Researcher: One phenylalanine stands out on this target, a polymerase beta nucleotidyltransferase domain-containing protein from Hyphomicrobiales. It sits on a helix, a broad aromatic face beside a tryptophan. The binder is a nanobody, and both chains are numbered sequentially.
Target sequence: MDPELLIWFPRIAEWARSVPQIKEVWVFGSRARGNHRPDSDLDVAVVMADGDEGQRLGNWFALAKNWETELSMLISVRVDLDIGDADIATSVVAPALAREGICVFRRTME
Starting nanobody: QVQLVESGGGLVQAGGSLRLSCAASRRKFPIDLMAWFRQAPGKEREFVAKIRDEEPSPTYGDSVKGRFTISRDNAEYLVYLQMDSLKPEDTAVYYCAAFSNRTSSDRHSTYHYWGQGTQVTVSS

Here is the predicted structure of the unmutated complex.
């Protein structure tokens, strides 16, 4: 595991805990595989909390850019944020999460 | 840089029809998912319809099921929203939104875009 991830994961998890619209946070891509460059972005996927597809998608489009900025400031590298919900995720992101995804945060039942 | 452009809005009488279009500013723009949302003044954004490049079938918000139809024209890289049996409560600014992927050797990114909107006004 990339040593930087050991430092970043607790920070990302704490951030995610404070965001009620987030159910899960995953890291994937070159940093998860360990074949990244030093200046590589961090690829992060969010599984949206509660709601039907329209609510989850609408909240994603409304909030994702702010979340990407907040995460990028939190860990001092650029974050590429994607939606990870199985019924919404892109044909690139969904297989990447299945192959190499590392779960950073998972909200428990309330 | 890609922009989404909505068109086809306007003023229509109740019971009438309109067809909205959403186009990317760049040809052959690979879109995995396209969606329509609407927002009336003083109200929260409402989901209208979603379509993907492949299965499953399109989905719709409860308030528009049976009256609105989302479709794609793959030859022209367009997504449409056919709005039939229009009601005054359909009056809103309609926005299209899309996922598009771009991959490089060192990363991949999902780009999401939000159009500037087109006004639909349904008079009683």
What meets that phenylalanine at the start?

Modeller: It is the target's Phe61, and the binder's Phe37, Ala97, Phe99 and Trp114 all pack against it. Nearby, binder Lys50 forms a salt bridge with target Glu53, binder Arg52 hydrogen-bonds to the backbone of the target's 88-89 loop, and binder Asn101 reaches target Thr90. Everything here, structures and binding effects alike, is computed, not measured, so whether any design really binds is unknown.

Researcher: The first trial changes CDR3 with p.Phe99Val, p.Arg102Lys and p.Tyr111Ser. Are these mutations neutral for binding?

Modeller: No, they are predicted to be beneficial, so all three carry forward into the parent. The contacts don't readily explain it: Phe99 touches six target residues, including Leu57, Trp60 and Ile88, while Val99 keeps only Phe61. Positions 102 and 111 have no steady contact before or after. In CDR2, however, Asp53 now hydrogen-bonds to target Ser91, and Arg52 and Glu54 gain packing. The trial can't say which mutation helps.

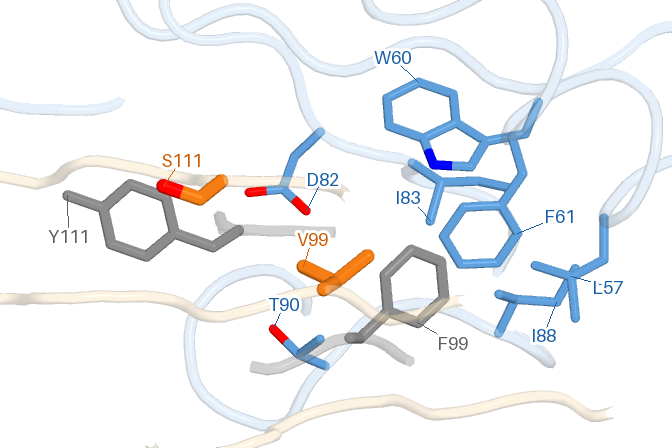
p.Phe99Val and p.Tyr111Ser near target Trp60, Phe61 and Ile88, with the old side chains gray, the new ones orange and the target blue. In every panel, a dashed line is a polar contact in that particular model; only those that persist from model to model count as bonds in the text.

Researcher: Next, p.His108Leu, also in CDR3. Is predicted binding increased, decreased or unchanged?

Modeller: Decreased. In the parent, His108 packs on target Phe28 and Asp43 and hydrogen-bonds to target Asp82. Leu108 keeps Phe28 and adds Val92, but it is nonpolar and cannot replace the hydrogen bond, which may be the cost.

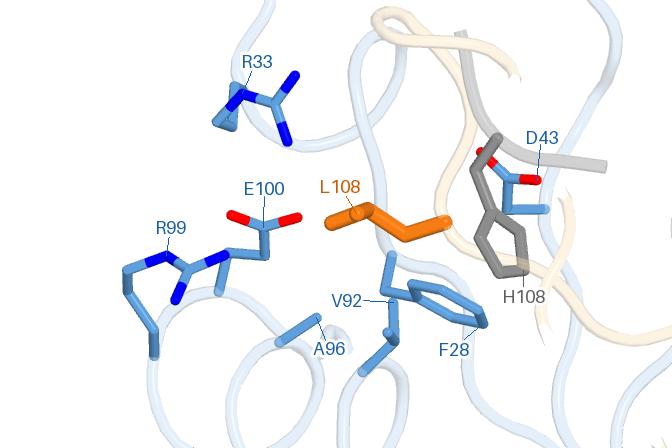
p.His108Leu beside target Phe28, Asp43 and Val92.

Researcher: What is your verdict on p.Thr110Asp, further along CDR3: a help, a hindrance or neither?

Modeller: A hindrance, by prediction. Thr110 packs on target Asp82 and hydrogen-bonds to it. Asp110 loses both contacts and sits close to target Glu68, another acid. Adding negative charge to an already acidic patch probably works against binding.

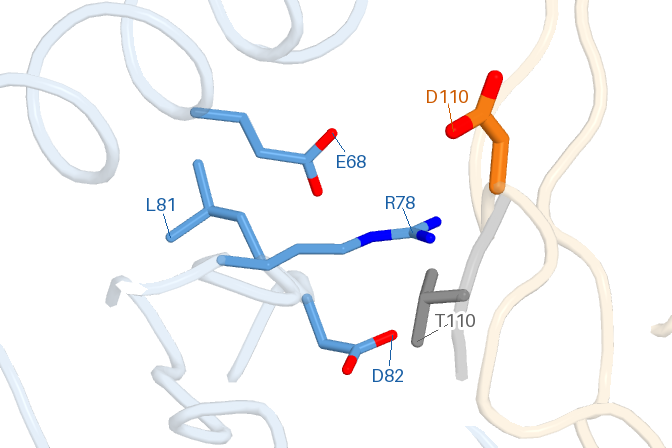
p.Thr110Asp with target Glu68, Arg78 and Asp82.

Researcher: Suppose the binder carries p.Arg52Asp and p.Glu54Arg in CDR2 plus p.Ala98Leu in CDR3. How does it fare against the parent?

Modeller: Likely far worse. In the parent, Arg52 packs on target Ile88 and hydrogen-bonds to the backbone of Ala89, Glu54 packs on Ser91, and Ala98 only grazes Phe61. The model of the variant is too uncertain to show what replaces these contacts. Reversing the charge at 52 and 54 may be disruptive, but the three effects can't be separated.

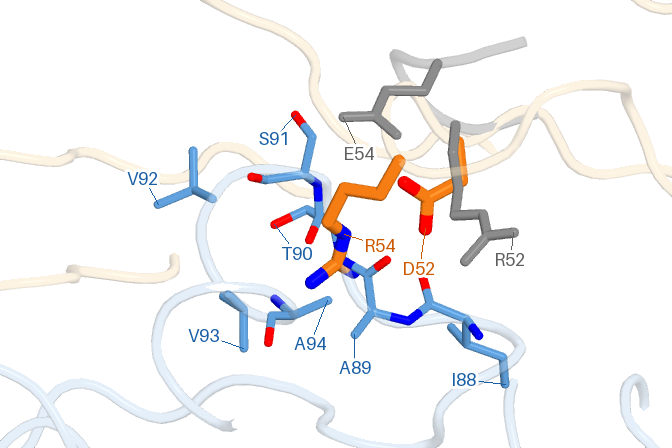
p.Arg52Asp and p.Glu54Arg, laid onto the earlier design's pose, near target Ile88, Ala89 and Ser91.

Researcher: With p.Asn101Asp, p.Asp106Arg and p.His108Gly together in CDR3, is binding tightened or loosened?

Modeller: Loosened, and by a large margin in the prediction. Asn101 hydrogen-bonds to target Asp82 and Thr90. Asp101 still packs on Thr90 and Val92 and gains a hydrogen bond to Ser91, but loses Asp82. Arg106 gives up the salt bridge that Asp106 makes with target Arg37, and Gly108 touches nothing steadily. Like charges at 101 and 82 are one plausible problem among three mutations.

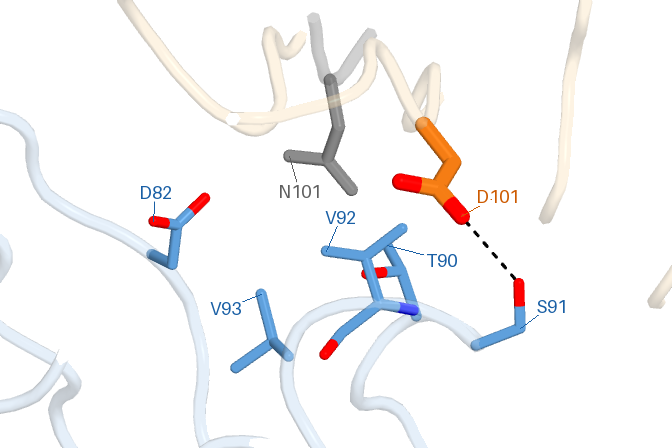
p.Asn101Asp with target Asp82, Thr90 and Ser91.

Researcher: Does the trio p.Asp32Glu in CDR1 with p.Lys50Ser and p.Thr59Pro in CDR2 affect how the binder binds?

Modeller: It seems to: predicted binding weakens greatly. Glu32 keeps its packing on target Thr90 and gains hydrogen bonds to Ser91. The losses are in CDR2, where Ser50 has no charge to pair with target Glu53, and Pro59 loses the hydrogen bond that Thr59 makes to the same residue. The pose shifts as well. Losing two links to Glu53 may well matter, though no single mutation can be blamed.

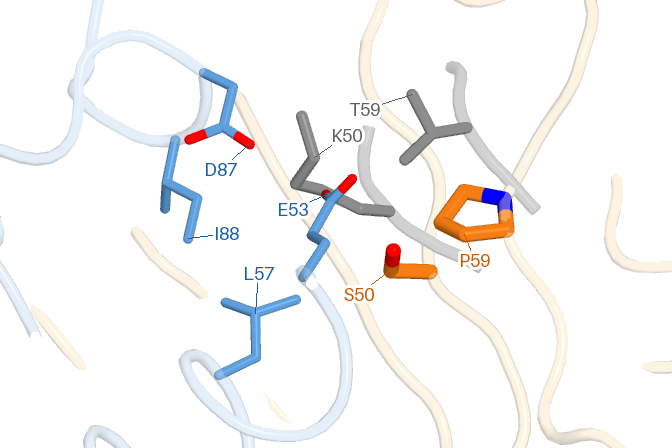
p.Lys50Ser and p.Thr59Pro around target Glu53, Leu57 and Asp87.

Researcher: Is the set p.Asp53Phe and p.Glu54Asp in CDR2, with p.Thr103Ser in CDR3, neutral?

Modeller: No, it is predicted to be strongly detrimental. Asp53 hydrogen-bonds to target Ser91, whereas Phe53 finds no steady partner. Asp54, shorter than Glu54, barely reaches Ser91, and Ser103 loses a faint touch on Val92. A nonpolar ring is a poor substitute for a polar partner of Ser91, but the trial doesn't isolate position 53.

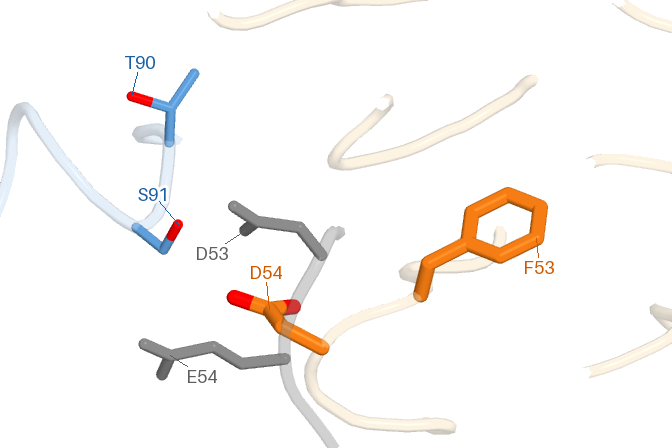
p.Asp53Phe and p.Glu54Asp beside target Thr90 and Ser91.

Researcher: Now p.Ala35Leu alone, at the end of CDR1. Increased, decreased or unchanged?

Modeller: Sharply decreased, according to the prediction. Ala35 only brushes target Leu57 and Phe61, while Leu35 packs on both. That local gain comes with losses elsewhere: Lys50 loses its hydrogen bond to the backbone of Asp87, Arg52 its packing on Ile88, and Asp53 its hydrogen bond to Ser91. The extra bulk probably disturbs the fit around it.

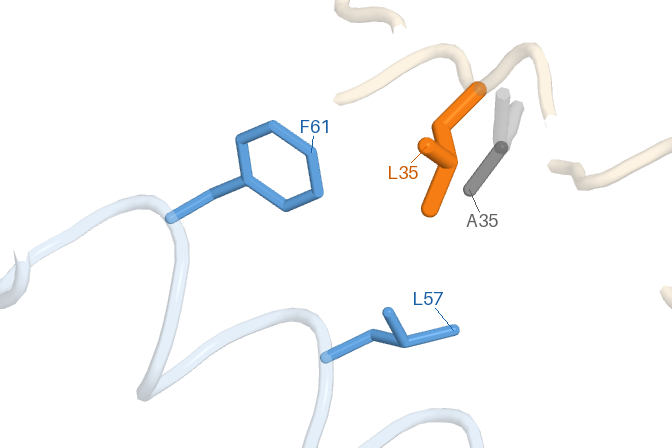
p.Ala35Leu facing target Leu57 and Phe61.

Researcher: And p.Arg52Ile with p.Asp53Met in CDR2 and p.Thr110Pro in CDR3: help, hindrance or neither?

Modeller: A hindrance, and a large one in the model. Ile52 barely touches target Asp87 and loses the hydrogen bond to the backbone of Ala89. Met53 and Pro110 have no steady contacts, so the links to Ser91 and Asp82 go too. The pose shifts. All three mutations replace side chains that can hydrogen-bond with ones that can't, a likely but shared cause.

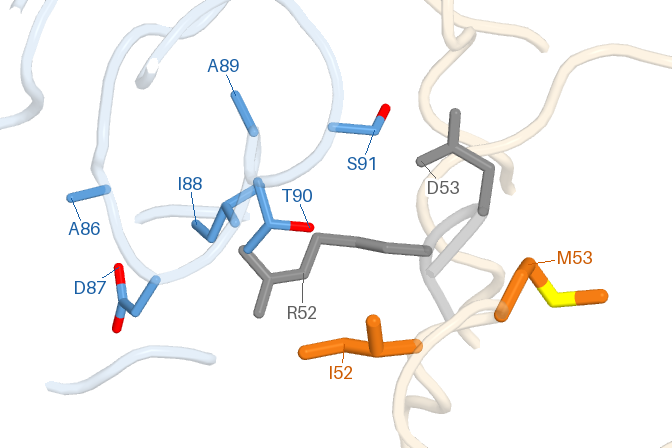
p.Arg52Ile and p.Asp53Met near target Asp87, Ala89 and Ser91.

Researcher: If the binder carries just p.Asp53Glu, how does it compare with the parent?

Modeller: Likely worse, though not drastically. The charge is unchanged, yet Glu53 loses the hydrogen bond to target Ser91 and the pose shifts. Arg52 and Asn101 pick up new hydrogen bonds in the loop, but these don't rescue the prediction. The longer side chain may simply suit this spot less well.

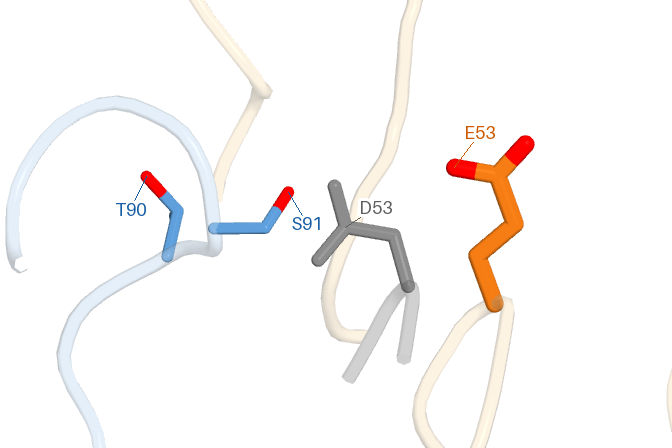
p.Asp53Glu with target Thr90 and Ser91.

Researcher: With p.Asn101Asp, p.Ser109Thr and p.Thr110Asn in CDR3, is binding tightened or loosened?

Modeller: Loosened, by a wide predicted margin. Asp101 keeps its packing on target Val92 but loses the hydrogen bonds to Asp82 and Thr90. Asn110 loses its own hydrogen bond to Asp82 and only grazes Lys65, Glu68 and Arg78. Thr109 changes little. Binder Lys102 gains a salt bridge with target Asp80, evidently not enough to compensate. Fewer polar links to Asp82 may explain the drop, with 101 and 110 both involved.

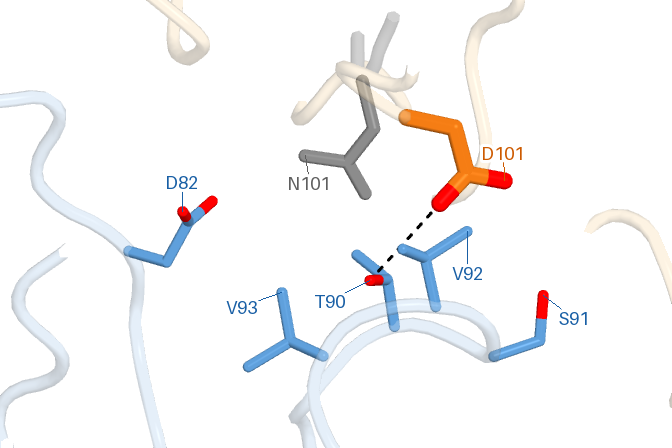
p.Asn101Asp beside target Asp82, Thr90 and Val92.

Researcher: Does combining p.Leu33Ile in CDR1 with p.Ala97Leu and p.Tyr113Phe in CDR3 affect binding?

Modeller: It seems to: binding is predicted to weaken severely. Leu33 packs on target Phe61 and Ile88, while Ile33 only grazes Ile88. Leu97 still packs on Phe61, as Ala97 does, and Phe113 loses a marginal touch there. The pose shifts, and Lys50 no longer packs on Glu53 or Leu57. Added bulk at 97 could contribute, but the trial can't assign the blame.

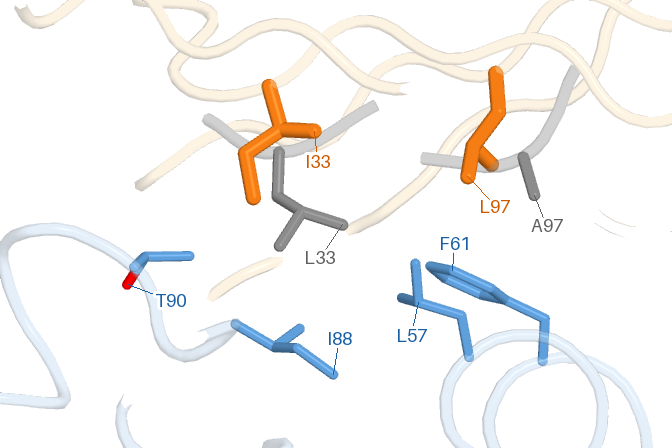
p.Leu33Ile and p.Ala97Leu around target Leu57, Phe61 and Ile88.

Researcher: Is p.Asp106Gln, alone in CDR3, a neutral change?

Modeller: Yes, predicted neutral, and the parent stays as it is. Asp106 forms a salt bridge with target Arg37, and uncharged Gln106 makes no steady contact. Losing that bridge without a penalty suggests it contributes little to predicted binding.

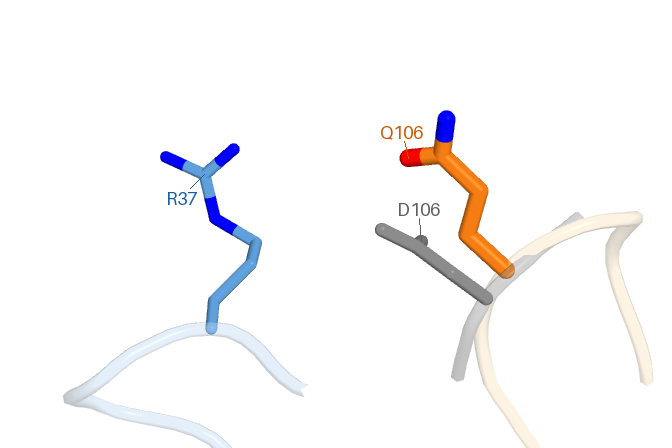
p.Asp106Gln with target Arg37.

Researcher: Then p.Leu33Arg, a single mutation in CDR1. Increased, decreased or unchanged?

Modeller: Decreased, with a large predicted loss. Leu33 packs on target Phe61 and Ile88. The variant's pose is too uncertain to read Arg33's contacts, but a charged side chain is likely a poor match for that greasy surface.

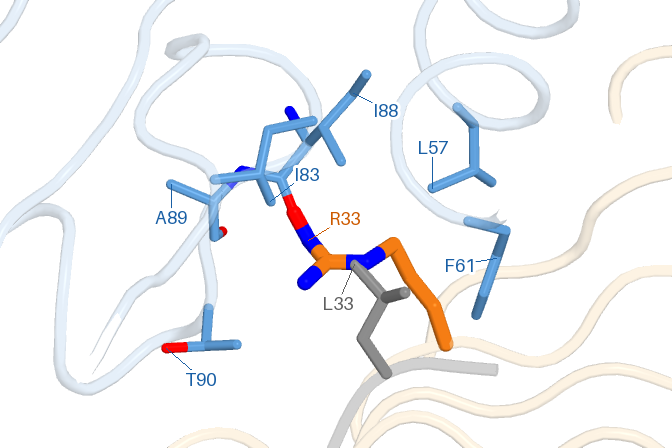
p.Leu33Arg near target Leu57, Phe61 and Ile88.

Researcher: Your verdict on p.Ala97Val, p.Arg107Gln and p.His112Tyr, all in CDR3?

Modeller: A hindrance, predicted to be large. The contacts don't explain it well. Val97 still packs on target Phe61, Gln107 packs on Arg37 where Arg107 only brings like charge near, and Tyr112 packs on Trp60 and Phe61. Tyr112 does give up His112's contacts with Ala64 and Lys65, and Glu54 loses its packing on Ser91. The cause remains open.

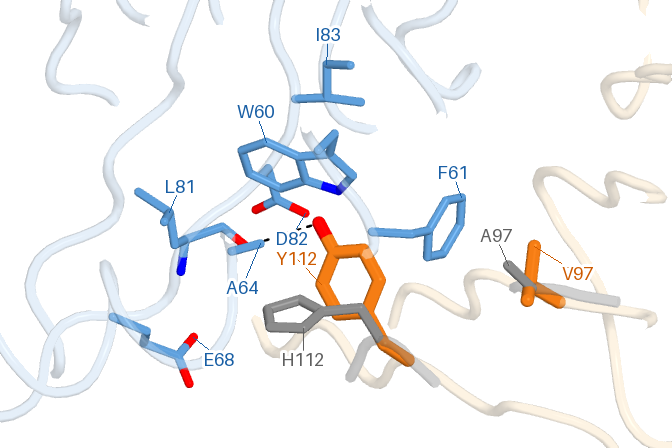
p.Ala97Val and p.His112Tyr with target Trp60, Phe61 and Ala64.

Researcher: How would the binder fare with p.Thr110Ile alone?

Modeller: Likely worse than the parent. Ile110 only skims target Glu68, Asp80 and Leu81, and the pose shifts. Its nonpolar side chain can't make Thr110's hydrogen bond to Asp82, a probable part of the loss.

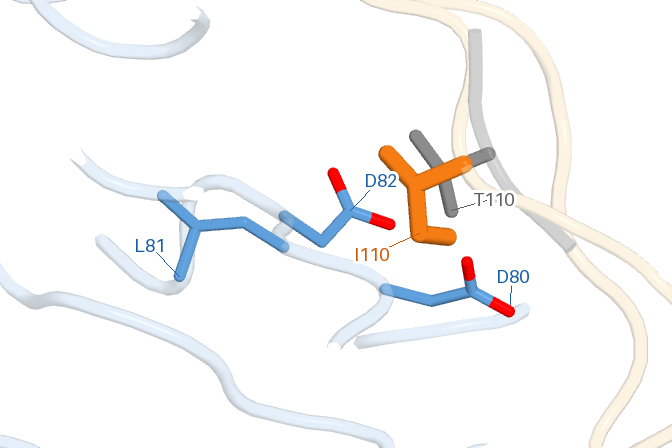
p.Thr110Ile beside target Asp80, Leu81 and Asp82.

Researcher: With p.Ala35Val in CDR1, is binding tightened or loosened?

Modeller: Loosened, by prediction. Val35 packs on target Phe61 more fully than Ala35, yet Lys50 loses its packing on Leu57 and its hydrogen bond to the backbone of Asp87. As with Leu35, added size seems to cost more than the local contact returns.

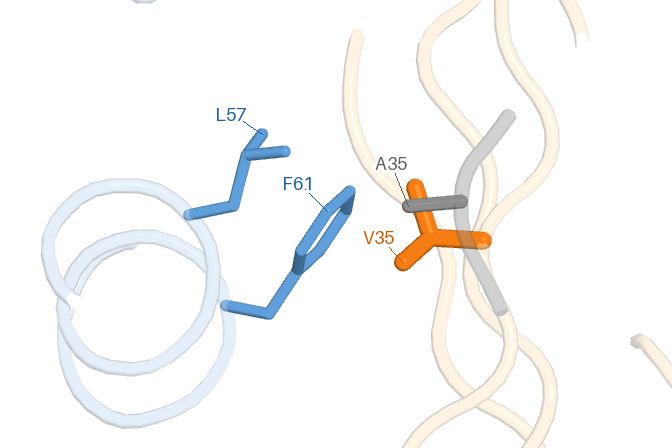
p.Ala35Val facing target Leu57 and Phe61.

Researcher: Does p.Lys50Ser with p.Thr59Ile in CDR2 and p.Arg107Ile in CDR3 change binding?

Modeller: It seems to: binding weakens greatly in the prediction. Ser50 again loses the salt bridge to target Glu53. Ile59 still packs on Glu53 but can't hydrogen-bond to it, and Ile107 barely touches Arg37. The missing positive charge opposite Glu53 is a reasonable suspect, not an isolated one.

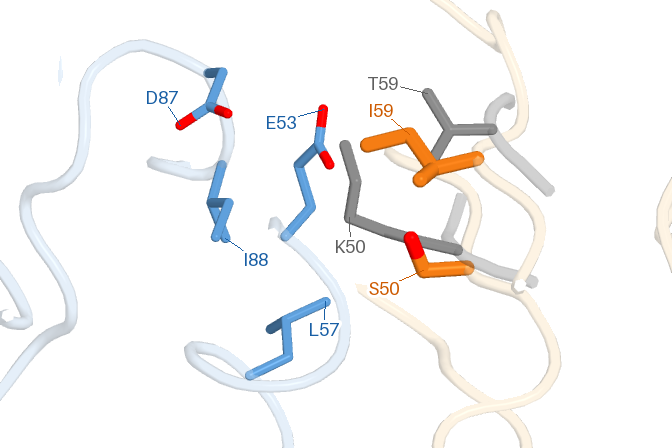
p.Lys50Ser and p.Thr59Ile near target Glu53, Leu57 and Asp87.

Researcher: Is p.Leu33Phe in CDR1 neutral?

Modeller: No, it is predicted to be beneficial, and it joins the parent. Phe33 packs on target Leu57 and Ile88, trading away Leu33's contact with Phe61. The pose shifts: Asp32 and Arg52 gain hydrogen bonds to the loop backbone, at Ser91 and at Asp87 and Ile88, while Lys50 loses packing on Glu53 and Leu57. A larger aromatic side chain probably suits this greasy patch.

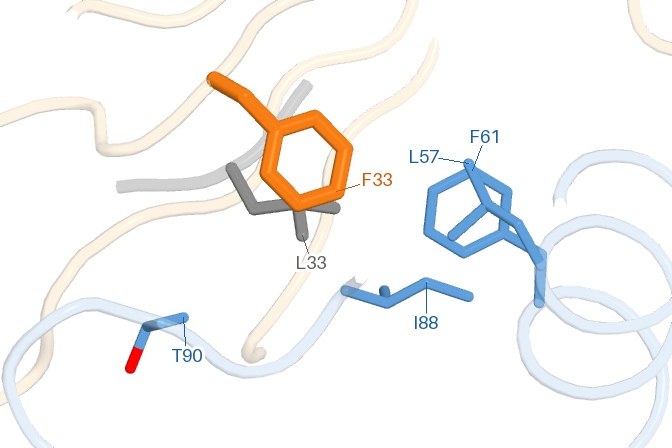
p.Leu33Phe with target Leu57, Phe61 and Ile88.

Researcher: Where does that leave the best design?

Modeller: It is the parent as it now stands, with p.Leu33Phe, p.Phe99Val, p.Arg102Lys and p.Tyr111Ser, and it is predicted to bind far better than the start.
Final nanobody: QVQLVESGGGLVQAGGSLRLSCAASRRKFPIDFMAWFRQAPGKEREFVAKIRDEEPSPTYGDSVKGRFTISRDNAEYLVYLQMDSLKPEDTAVYYCAAVSNKTSSDRHSTSHYWGQGTQVTVSS

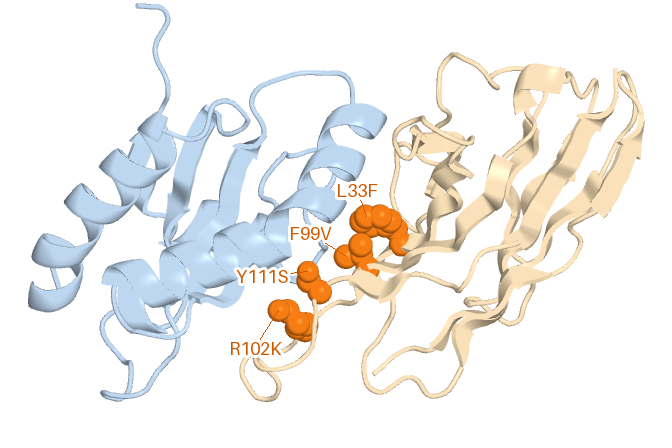
The whole final complex, with the target pale blue, the binder pale orange and the side chains that differ from the start shown as orange spheres.

Researcher: So what does this target want from a binder?

Modeller: The predictions favor three things. The first is a nonpolar surface for target Leu57, Phe61 and Ile88. Phe at 33 does best there, Arg does badly, and Ile fails only in company. Phe37, Ala97, Val99 and Trp114 cover Phe61. Position 35 should stay small, since Val and Leu each lower the prediction alone. Larger residues at 97 appear only in losing combinations, so caution there is provisional.

The second is positive charge and hydrogen bonding in CDR2. Lys50 pairs with Glu53, Thr59 hydrogen-bonds to it, and Arg52 holds the backbone from Asp87 to Ala89. Every replacement at these positions loses, though always alongside other mutations.

The third is polar, not acidic, contact along Thr90, Ser91 and the strand carrying Asp80 and Asp82. Asn101 serves the loop, and Lys102 pairs with Asp80 in the final model. Asp at 101 loses twice, both times in combinations, while Asp at 110 loses alone. Asp53, His108 and Thr110 are also best kept, as single mutations at each lower the prediction. The final model shows no direct contacts for those three, so why they matter is less certain. Position 106 has more freedom: Gln is tolerated, while Arg is tried only in a losing combination.